Designing an antibody Fv against a nucleotidyl transferase domain protein

The target is a polymerase nucleotidyl transferase domain-containing protein from the Cyanobacteriota/Melainabacteria group.

Target sequence: MPKSKKIYSIEDIKNIIHSHEAVLQDKYKTVKFYLFGSYARGEQTAKSDIDLLVELEESISMFKFLDLEEDLEKIFGKKIDLGTPDSLKPYIKDSILKESITL

Starting Fv, numbered sequentially along each chain: VH: QVQLVQSGAEVKKPGASVKVSCKVSGYTLTDEIIHWVRQAPGKGLEWMGGFDSGSGKKIYAQKFQGRVTMTEDTSTDTAYMELSSLRSEDTAVYYCATEDTSNIYSSFLDPWGQGTLVTVSS VL: QSVVTQPPSVSAAPGQKVTISCSGSSSNIRTGPVSWYQQLPGTAPKLLIYDNNKRPSGIPDRFSGSKSGTSATLGITGLQTGDEADYYCGTDDITGKQIVFGGGTKLTVL

The two are predicted to dock like this:
């Protein structure tokens, strides 16, 4: 699939996540998404990665987590950098969570 | 009962390639991840990568990126691991092992193949 | 060196108890399910504990697993000479996009 050249707004990202939320929850048991990085700061460009955190009901296997990341890349047409709040290194966790936006 | 039966021992020269097979019996390769793990003599277990039979996704450990290829033949229920540009440090027993994907919360390897000794010597 | 560490060896007398630690980080042990493998001399590894603390069928209850924070522990009670083996912990490393094993622990029953 060709990559999107659109520069999404925060509201665009919220709407896209919301429209796919039921399918993602069914397949991966996702609970909540957070946006951080350049998109959360309003500094994104057409080439910016979308930085997301996902809260899961329980940790899932690494291969399923990578499937989730790939599904999100297909949904947005952009590179997704996906993590979980619990896997963040302690020394950056507070700063990442302070800038994050709940989706 | 699920079994993983691997190809026999190999002796290779530096610079060659080796392709180890892992035949799955007792079920069809569909929703499994076949992992490859090696163990040098007297050393610990080293994950090389995995191939998800359902999605076709493969992930290689960074150390082996560019030298390893993992493939599957679903008509024979056989997984393959090929390692190229062999050197003496690649002397090891190479195992295949299965991760069941039916429970997304679990990540463990069971069963394991019997292992394939690959010896790289000049 | 392994990003998940284990003591290189432990020993105890028959009938005694031993524990084997597995120390990692937030991206592996804390968040990933931990498994333990027993490798008897000359054999393939065998699953001993999965999902932190569960035993597959056929594994006696004198083998136990637990996890707290970034550390996991394998406990073995009532040691038998047949328990002499290498023991490995394993888990997913989401940040590194890999499966990681501890360096292994050789158990000697004296």
């Amino acid at each position: 699939m060709p990559k999107s050249k659109k520069i999404y707004s925060i509201e665009d990202i919220k709407n896209i996540i919301h429209s796919h939320e039921a399918v993602l929850q069914d397949k991966y048991k996702t609970v909540k998404f957070y946006l951080f990085g350049s998109y959360a700061r309003g500094e994104q460009t057409a080439k910016s990665d979308i930085d997301l955190l996902v809260e899961l009901e329980e940790s899932i296997s690494m291969f399923k987590f990578l499937d989730l990341e790939e599904d999100l890349e297909k949904i947005f047409g952009k590179k997704i950098d996906l993590g979980t709040p619990d896997s963040l290194k302690p020394y950056i966790k507070d700063s990442i969570l302070k800038e994050s936006i709940t989706l | 009962q699920v079994q993983l039966v691997q190809s026999g021992a190999e002796v290779k020269k530096p610079g060659a390639s080796v392709k180890v097979s892992c035949k799955v019996s007792g079920y069809t390769l569909t929703d499994e991840i076949i992992h490859w793990v090696r163990q040098a003599p007297g050393k610990g277990l080293e994950w090389m990568g995995g191939f998800d039979s359902g999605s076709g996704k493969k992930i290689y450990a960074q150390k082996f990126q560019g030298r390893v290829t993992m493939t599957e033949d679903t008509s024979t229920d056989t997984a393959y691991m090929e390692l190229s540009s062999l050197r003496s440090e690649d002397t090891a027993v190479y195992y295949c092992a299965t991760e069941d994907t039916s429970n997304i919360y679990s990540s463990f390897l069971d069963p394991w193949g019997q292992g394939t000794l690959v010896t790289v010597s000049s | 060196q392994s990003v998940v560490t284990q003591p290189p060896s432990v020993s105890a007398a028959p009938g005694q108890k031993v524990t084997i630690s597995c120390s990692g980080s937030s991206s592996n042990i804390r968040t990933g399910p931990v498994s333990w493998y027993q490798q008897l001399p000359g054999t393939a590894p065998k699953l001993l504990i999965y999902d932190n603390n569960k035993r597959p069928s056929g594994i006696p209850d004198r083998f136990s697993g637990s996890k707290s924070g970034t550390s996991a522990t394998l406990g073995i009670t009532g040691l038998q000479t047949g328990d002499e083996a290498d023991y490995y912990c394993g888990t997913d490393d989401i940040t590194g996009k890999q499966i990681v094993f501890g360096g292994g622990t050789k158990l000697t029953v004296l």

Every structure and outcome here reflects a model's prediction of the interface, and none comes from a laboratory measurement.

Round 1 makes the swap VL P33->H in the starting design, and predicted affinity rises. The proline in CDR-L1 has no consistent contact with the target. Histidine rests against target S59 and I60 and hydrogen-bonds to the S59 backbone, so the gain probably comes from its longer reach and a donor group that proline lacks. This design becomes the baseline.

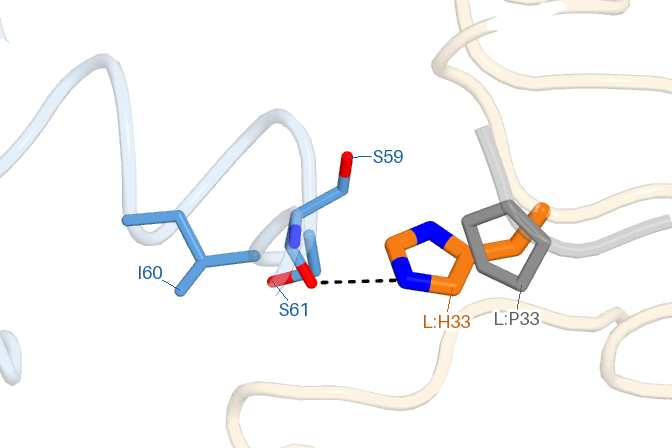
VL P33->H near target S59, I60 and S61, with the old side chain in gray, the new one in orange and target residues in blue. These views use one predicted model apiece and draw its polar contacts as dashes; a bond that most other predictions lack is treated as absent in the text.

Round 2 tries VL D92->L, which scores below the baseline and is dropped. The CDR-L3 aspartate hydrogen-bonds to the backbone of target M62, whereas leucine only lies against S61 and M62. VH H35 also loses touch with target F63. Nonpolar contact seems a poor substitute for that hydrogen bond.

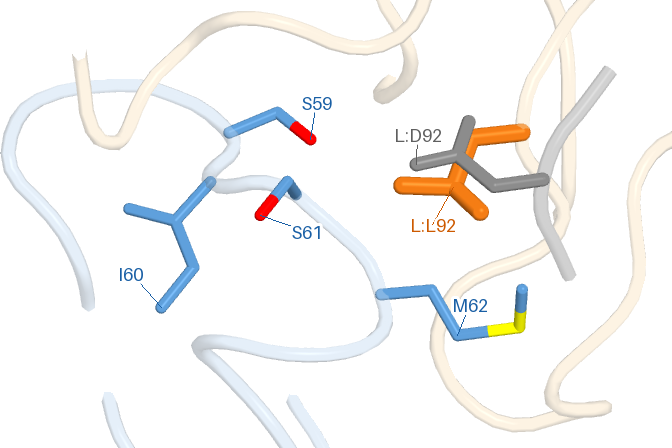
VL D92->L beside target S59, I60, S61 and M62.

Round 3 combines VH S107->V with VL T31->F, I94->L and K97->H, and predicted affinity falls. VH V107 and VL L94 keep their target partners, S61 and F65. VL F31 retains a backbone hydrogen bond to target S59 but leaves D86 and S87, and VL H97 lacks the lysine's salt bridge to target E69. Either loss could contribute, and the baseline stands.

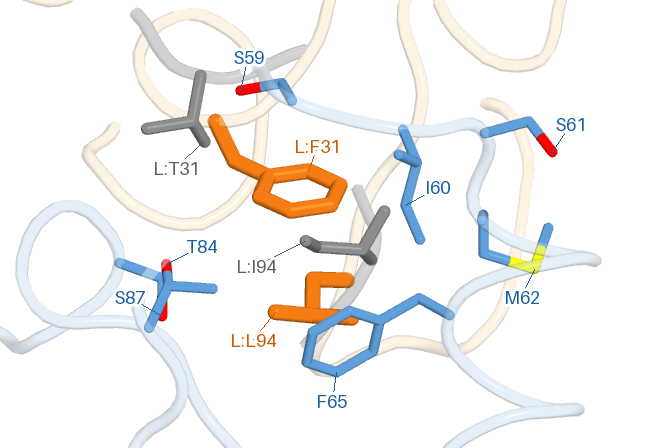
VL T31->F and I94->L, with target S59, M62, F65 and S87.

In round 4, VH G50->A and I104->E join VL Q98->I and I99->T. The set is predicted to be severely damaging and is discarded. VH I104 in CDR-H3 nestles among target Y28, I60 and K64 while its backbone hydrogen-bonds to that of S61. Glutamate keeps only the K64 contact, suggesting that a charge fits this largely nonpolar niche poorly. VL T99 also withdraws from target M62, so the cost may be shared.

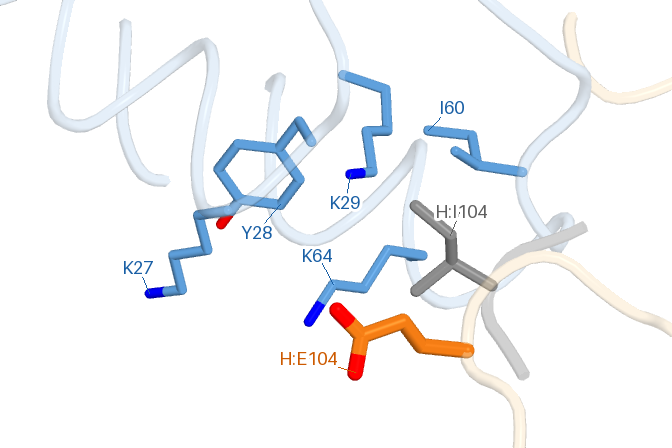
VH I104->E among target Y28, I60 and K64.

Round 5 brings VH I33->W, K57->Y and I59->V together with VL T31->N, and scores far below the baseline. In CDR-H2, VH Y57 touches target L66 and E70 but cannot form the lysine's salt bridges to D67 and E70, and the shorter VH V59 no longer reaches target F63. VL N31 exchanges a hydrogen bond with target S59 for one with D86. The missing charge is one plausible cause among several, and no swap is kept.

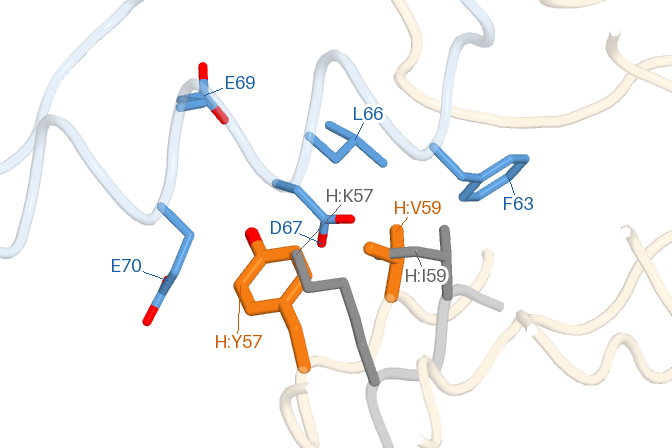
VH K57->Y and I59->V facing target F63, L66, D67 and E70.

Round 6 tests VH S107->N, which is predicted to be tolerated, with no clear gain. Serine sits against target S61 and asparagine only grazes it, so this CDR-H3 contact appears to matter little. The serine stays.

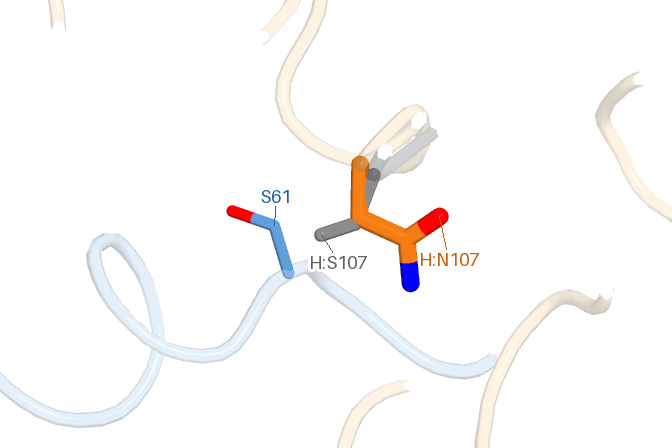
VH S107->N next to target S61.

With VH I33->V and E99->Q plus VL H33->K and G96->N in round 7, predicted affinity rises. VL K33 preserves the hydrogen bond to the target S59 backbone and, though it leaves I60, adds a salt bridge to E58. VH Q99 hydrogen-bonds to target S61, which the glutamate only brushes. VH V33 still meets target F63, and VL N96 finds no regular partner. The new polar contacts are the likeliest contributors, although neither is tested alone. All four swaps enter the baseline.

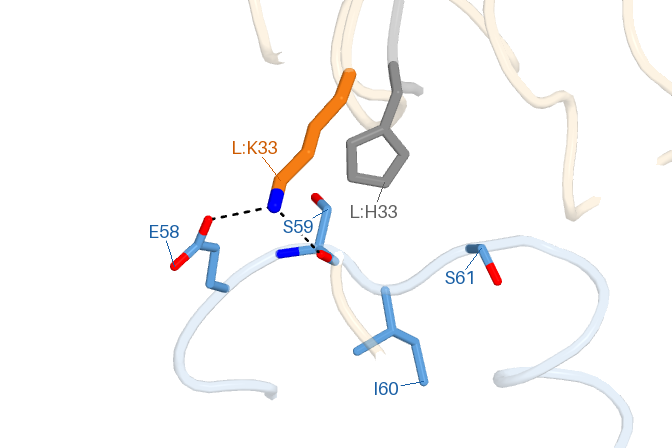
VL H33->K alongside target E58, S59, I60 and S61.

Round 8 introduces VH D52->E, I104->P, Y105->H and S106->A, and predicted affinity falls sharply. VH P104 keeps the backbone hydrogen bond with target S61 but loses Y28 and I60. VH H105 also leaves target I60, and bonds to the S59 backbone while VL K33 loses its own bond there. Reduced nonpolar contact by CDR-H3 may explain much of the drop. The baseline is unchanged.

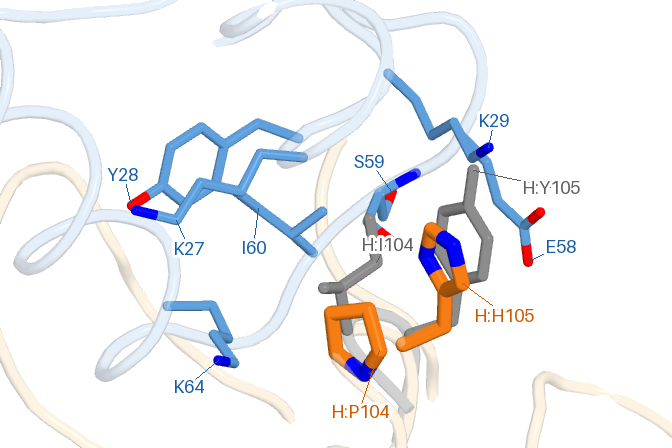
VH I104->P and Y105->H, with target Y28, K29, E58, S59, I60 and K64.

Round 9 changes only VH Q99->Y, which scores far below the baseline and is rejected. Tyrosine presses against target S61 without the glutamine's hydrogen bond, and VL K33 loses its hold on target S59. The ring is probably too bulky for this polar site and disturbs its neighbours.

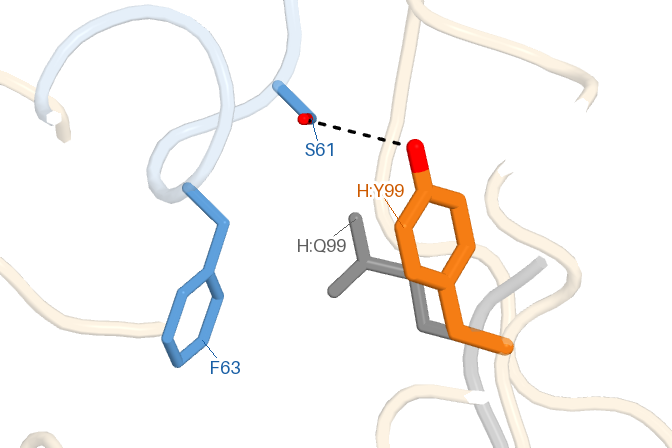
VH Q99->Y near target S61 and F63.

Round 10 pairs VH S55->R and K57->R with VL S26->Y and T95->P, a set predicted to be advantageous. Where serine has no lasting contact, VH R55 forms salt bridges with target D67, E70 and D71, despite the nearby positive charges of K27 and K74. VH R57 keeps the lysine's salt bridges and adds hydrogen bonds to the target backbone at F63 and L66. VL Y26 gives up a hydrogen bond to spread across target S87, L88, K89 and P90, and VL P95 settles against S87. Both charge pairing and broader surface contact may help, and the whole set passes into the baseline.

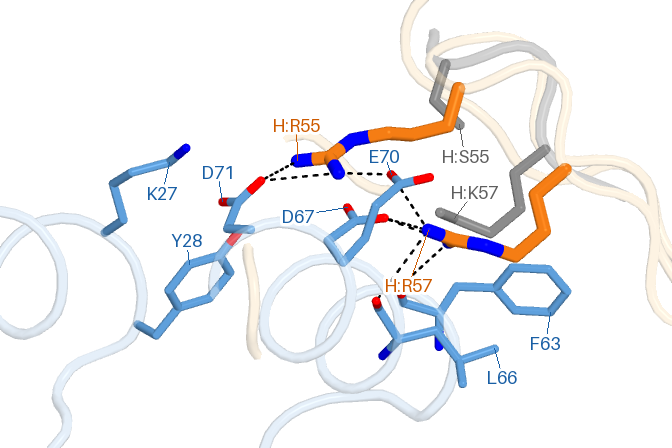
VH K57->R and S55->R opposite target F63, L66, D67, E70 and D71.

Round 11 applies VH D52->L and Y105->H with VL Y26->S and I99->V. Predicted affinity falls, and the swaps are set aside. VL S26 only skims the target loop around L88, VL V99 hardly reaches target M62, and VH H105 loses target I60. Removing the VH D52 charge from beside target D67 should ease repulsion, but any such benefit appears outweighed.

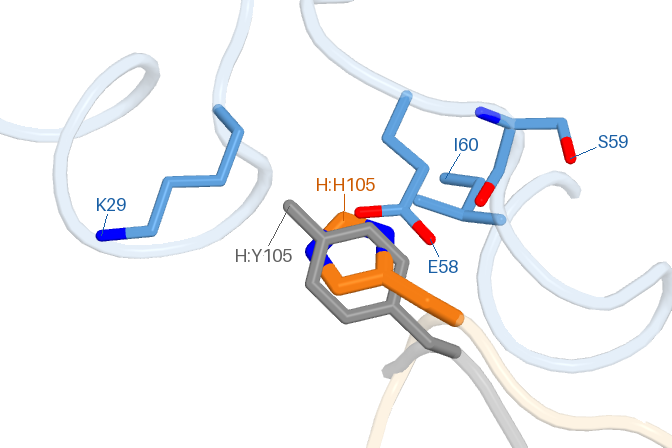
VH Y105->H beside target K29, E58, S59 and I60.

Round 12, with VH D52->Y and R55->Y and VL Y26->N and P95->H, scores below the baseline. VH Y55 disengages from the target's acidic patch, and VL H95 from target S87. New hydrogen bonds, from VH Y52 to target K64 and from VL N26 to the target L88 backbone, apparently do not compensate. Nothing is carried forward.

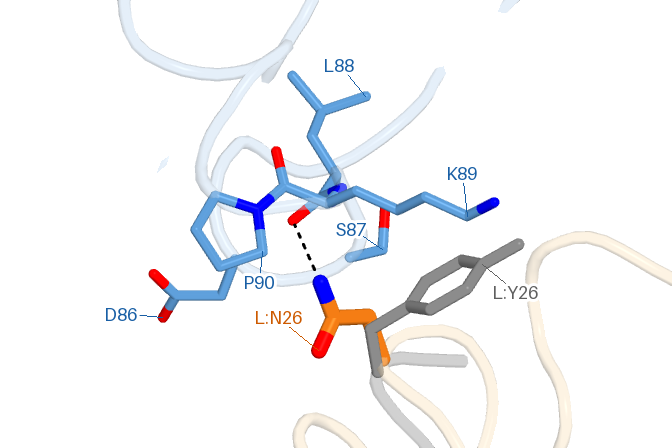
VL Y26->N against the target stretch from D86 to P90.

In round 13 the swaps are VH D52->E, R55->V and Y105->S and VL D92->R, and predicted affinity falls steeply. VH E52 gains a salt bridge to target K64, but VH V55 cannot pair with the acidic patch, and VH S105 trades the ring's surface contact for hydrogen bonds. VL R92 bonds to target S59 and I60 instead of the M62 backbone, echoing the loss in round 2. Added polar contacts do not rescue the set, and the baseline holds.

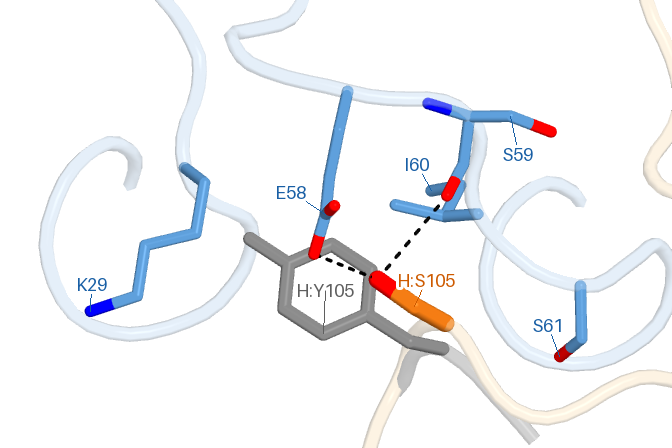
VH Y105->S near target K29, E58, S59 and I60.

Round 14 makes VH G50->S, I104->V and Y105->V along with VL Y26->R. The combination is predicted to be damaging and is not kept. VH V104 preserves the isoleucine's contacts, so the cost may lie elsewhere. VH V105 loses target S59 and I60, VL R26 loses target L88 and K89, and the unchanged VH W47 and VH Q99 part from target M62 and S61, respectively.

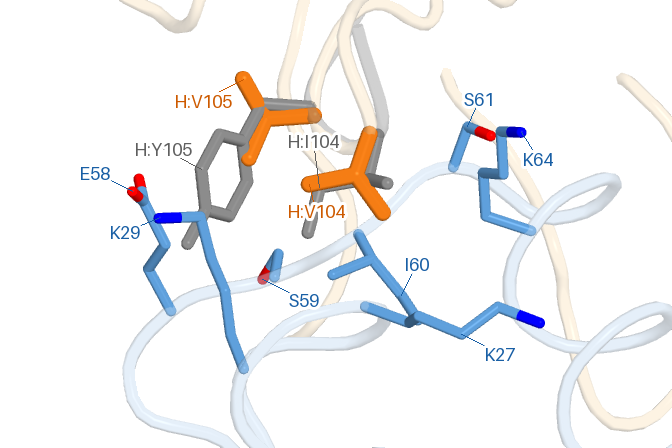
VH I104->V and Y105->V, with target K29, E58, I60, S61 and K64.

Round 15 isolates VH Y105->T, which scores about level with the baseline. Threonine leaves target S59 and I60 but touches K29 and hydrogen-bonds to E58, while VH R55 picks up hydrogen bonds elsewhere. The ring thus seems replaceable, which cautions against blaming this position for earlier combined losses. Tyrosine is retained.

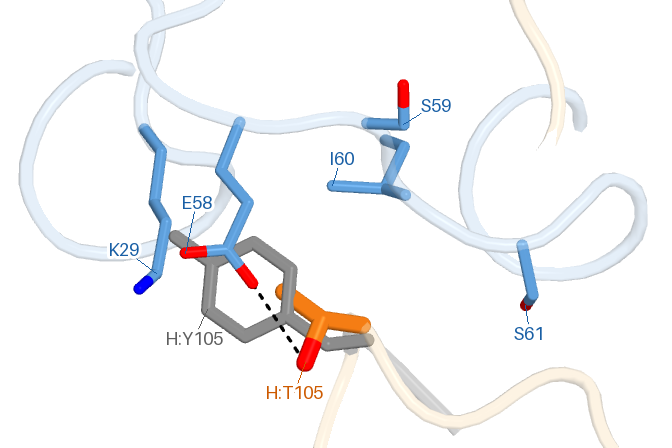
VH Y105->T next to target K29, E58, S59 and I60.

Round 16 combines VH R57->K, I104->T and S107->R with VL K33->R, and is predicted to be strongly damaging. VH T104 loses target Y28 and the backbone pairing with S61. VH K57 lacks the arginine's bonds to the target backbone and its salt bridge to D67, and VL R33 keeps only the salt bridge to target E58. VH R107 gains hydrogen bonds to target S59 and I60, though its bulk may crowd the loop. The baseline remains.

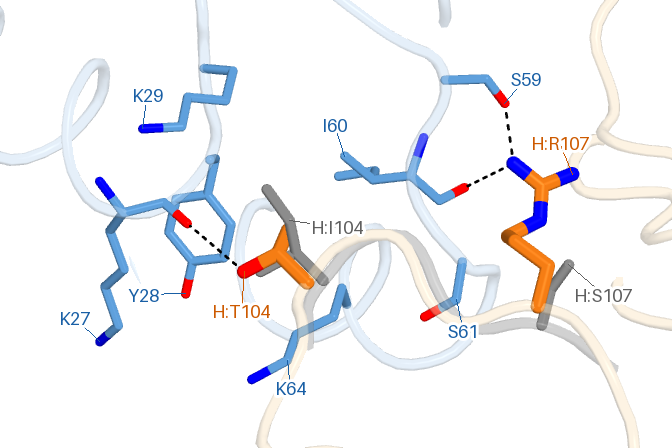
VH I104->T and S107->R among target Y28, S59, I60, S61 and K64.

Round 17 tries VH R55->K, and predicted affinity is essentially unchanged. Lysine still lies against target D67, but has neither the arginine's salt bridges nor its closeness to target K27 and K74. Lost attraction and relieved repulsion may cancel, or those bridges may be worth little. Arginine stays in the baseline.

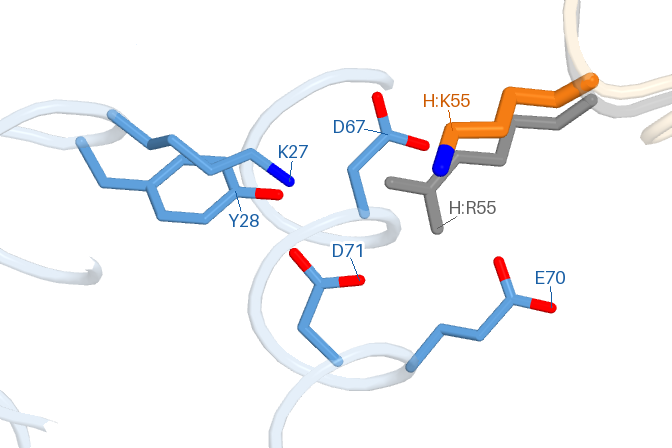
VH R55->K with target K27, D67, E70 and D71.

Round 18 makes VH D52->L, R57->Y and T101->I plus VL R30->S, and scores far below the baseline. The Fv shifts on the target, and none of the new residues holds a stable contact. The VH R57 network disappears, as do the hydrogen bonds of VH T101 to target K64 and VL R30 to target D86. With the whole pose altered, no single swap can be blamed, and all are discarded.

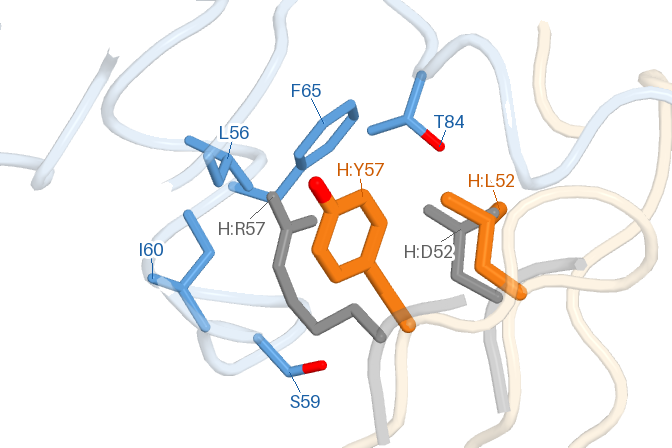
VH R57->Y and D52->L, with the old binder overlaid on the new pose and target L56, S59, I60, F65 and T84 drawn.

The best design overall is that of round 10, which also carries the swaps of round 7. It scores far above the starting Fv, and its interface is predicted with confidence.

Final Fv: VH: QVQLVQSGAEVKKPGASVKVSCKVSGYTLTDEVIHWVRQAPGKGLEWMGGFDSGRGRKIYAQKFQGRVTMTEDTSTDTAYMELSSLRSEDTAVYYCATQDTSNIYSSFLDPWGQGTLVTVSS VL: QSVVTQPPSVSAAPGQKVTISCSGSYSNIRTGKVSWYQQLPGTAPKLLIYDNNKRPSGIPDRFSGSKSGTSATLGITGLQTGDEADYYCGTDDIPNKQIVFGGGTKLTVL

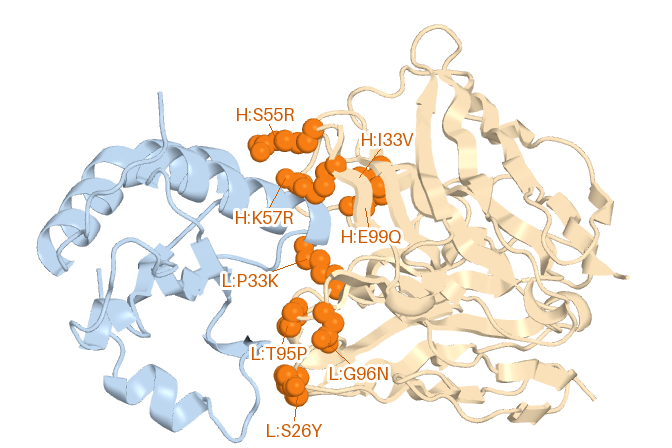
The whole final complex, with the target in pale blue, the binder in pale orange and side chains that differ from the start as orange spheres.

The predictions favor a binder that covers the target's nonpolar side chains while hydrogen-bonding along the stretch from S59 to M62. VH V33, H35 and I59 surround target F63, and VH W47 with VL I94 and I99 covers target M62. A branched nonpolar residue at VH 104 appears to suit target Y28 and I60. Single swaps give the firmest support to the polar contacts: aspartate at VL 92 for the target M62 backbone, glutamine at VH 99 for target S61, and a polar side chain at VL 33 long enough to reach target S59.

Combined swaps suggest a preference for positive charge facing the target's acids, with lysine at VL 33 near target E58 and arginine at VH 57 near target D67 and E70, and for tyrosine at VL 26 over target S87 to P90. There is some latitude, since VH 55 accepts arginine or lysine, VH 105 tyrosine or threonine, and VH 107 serine or asparagine. The predictions disfavor leucine at VL 92 and a bulky ring at VH 99. Less certainly, they argue against polar residues or proline at VH 104, tyrosine at VH 57 and smaller side chains at VL 99.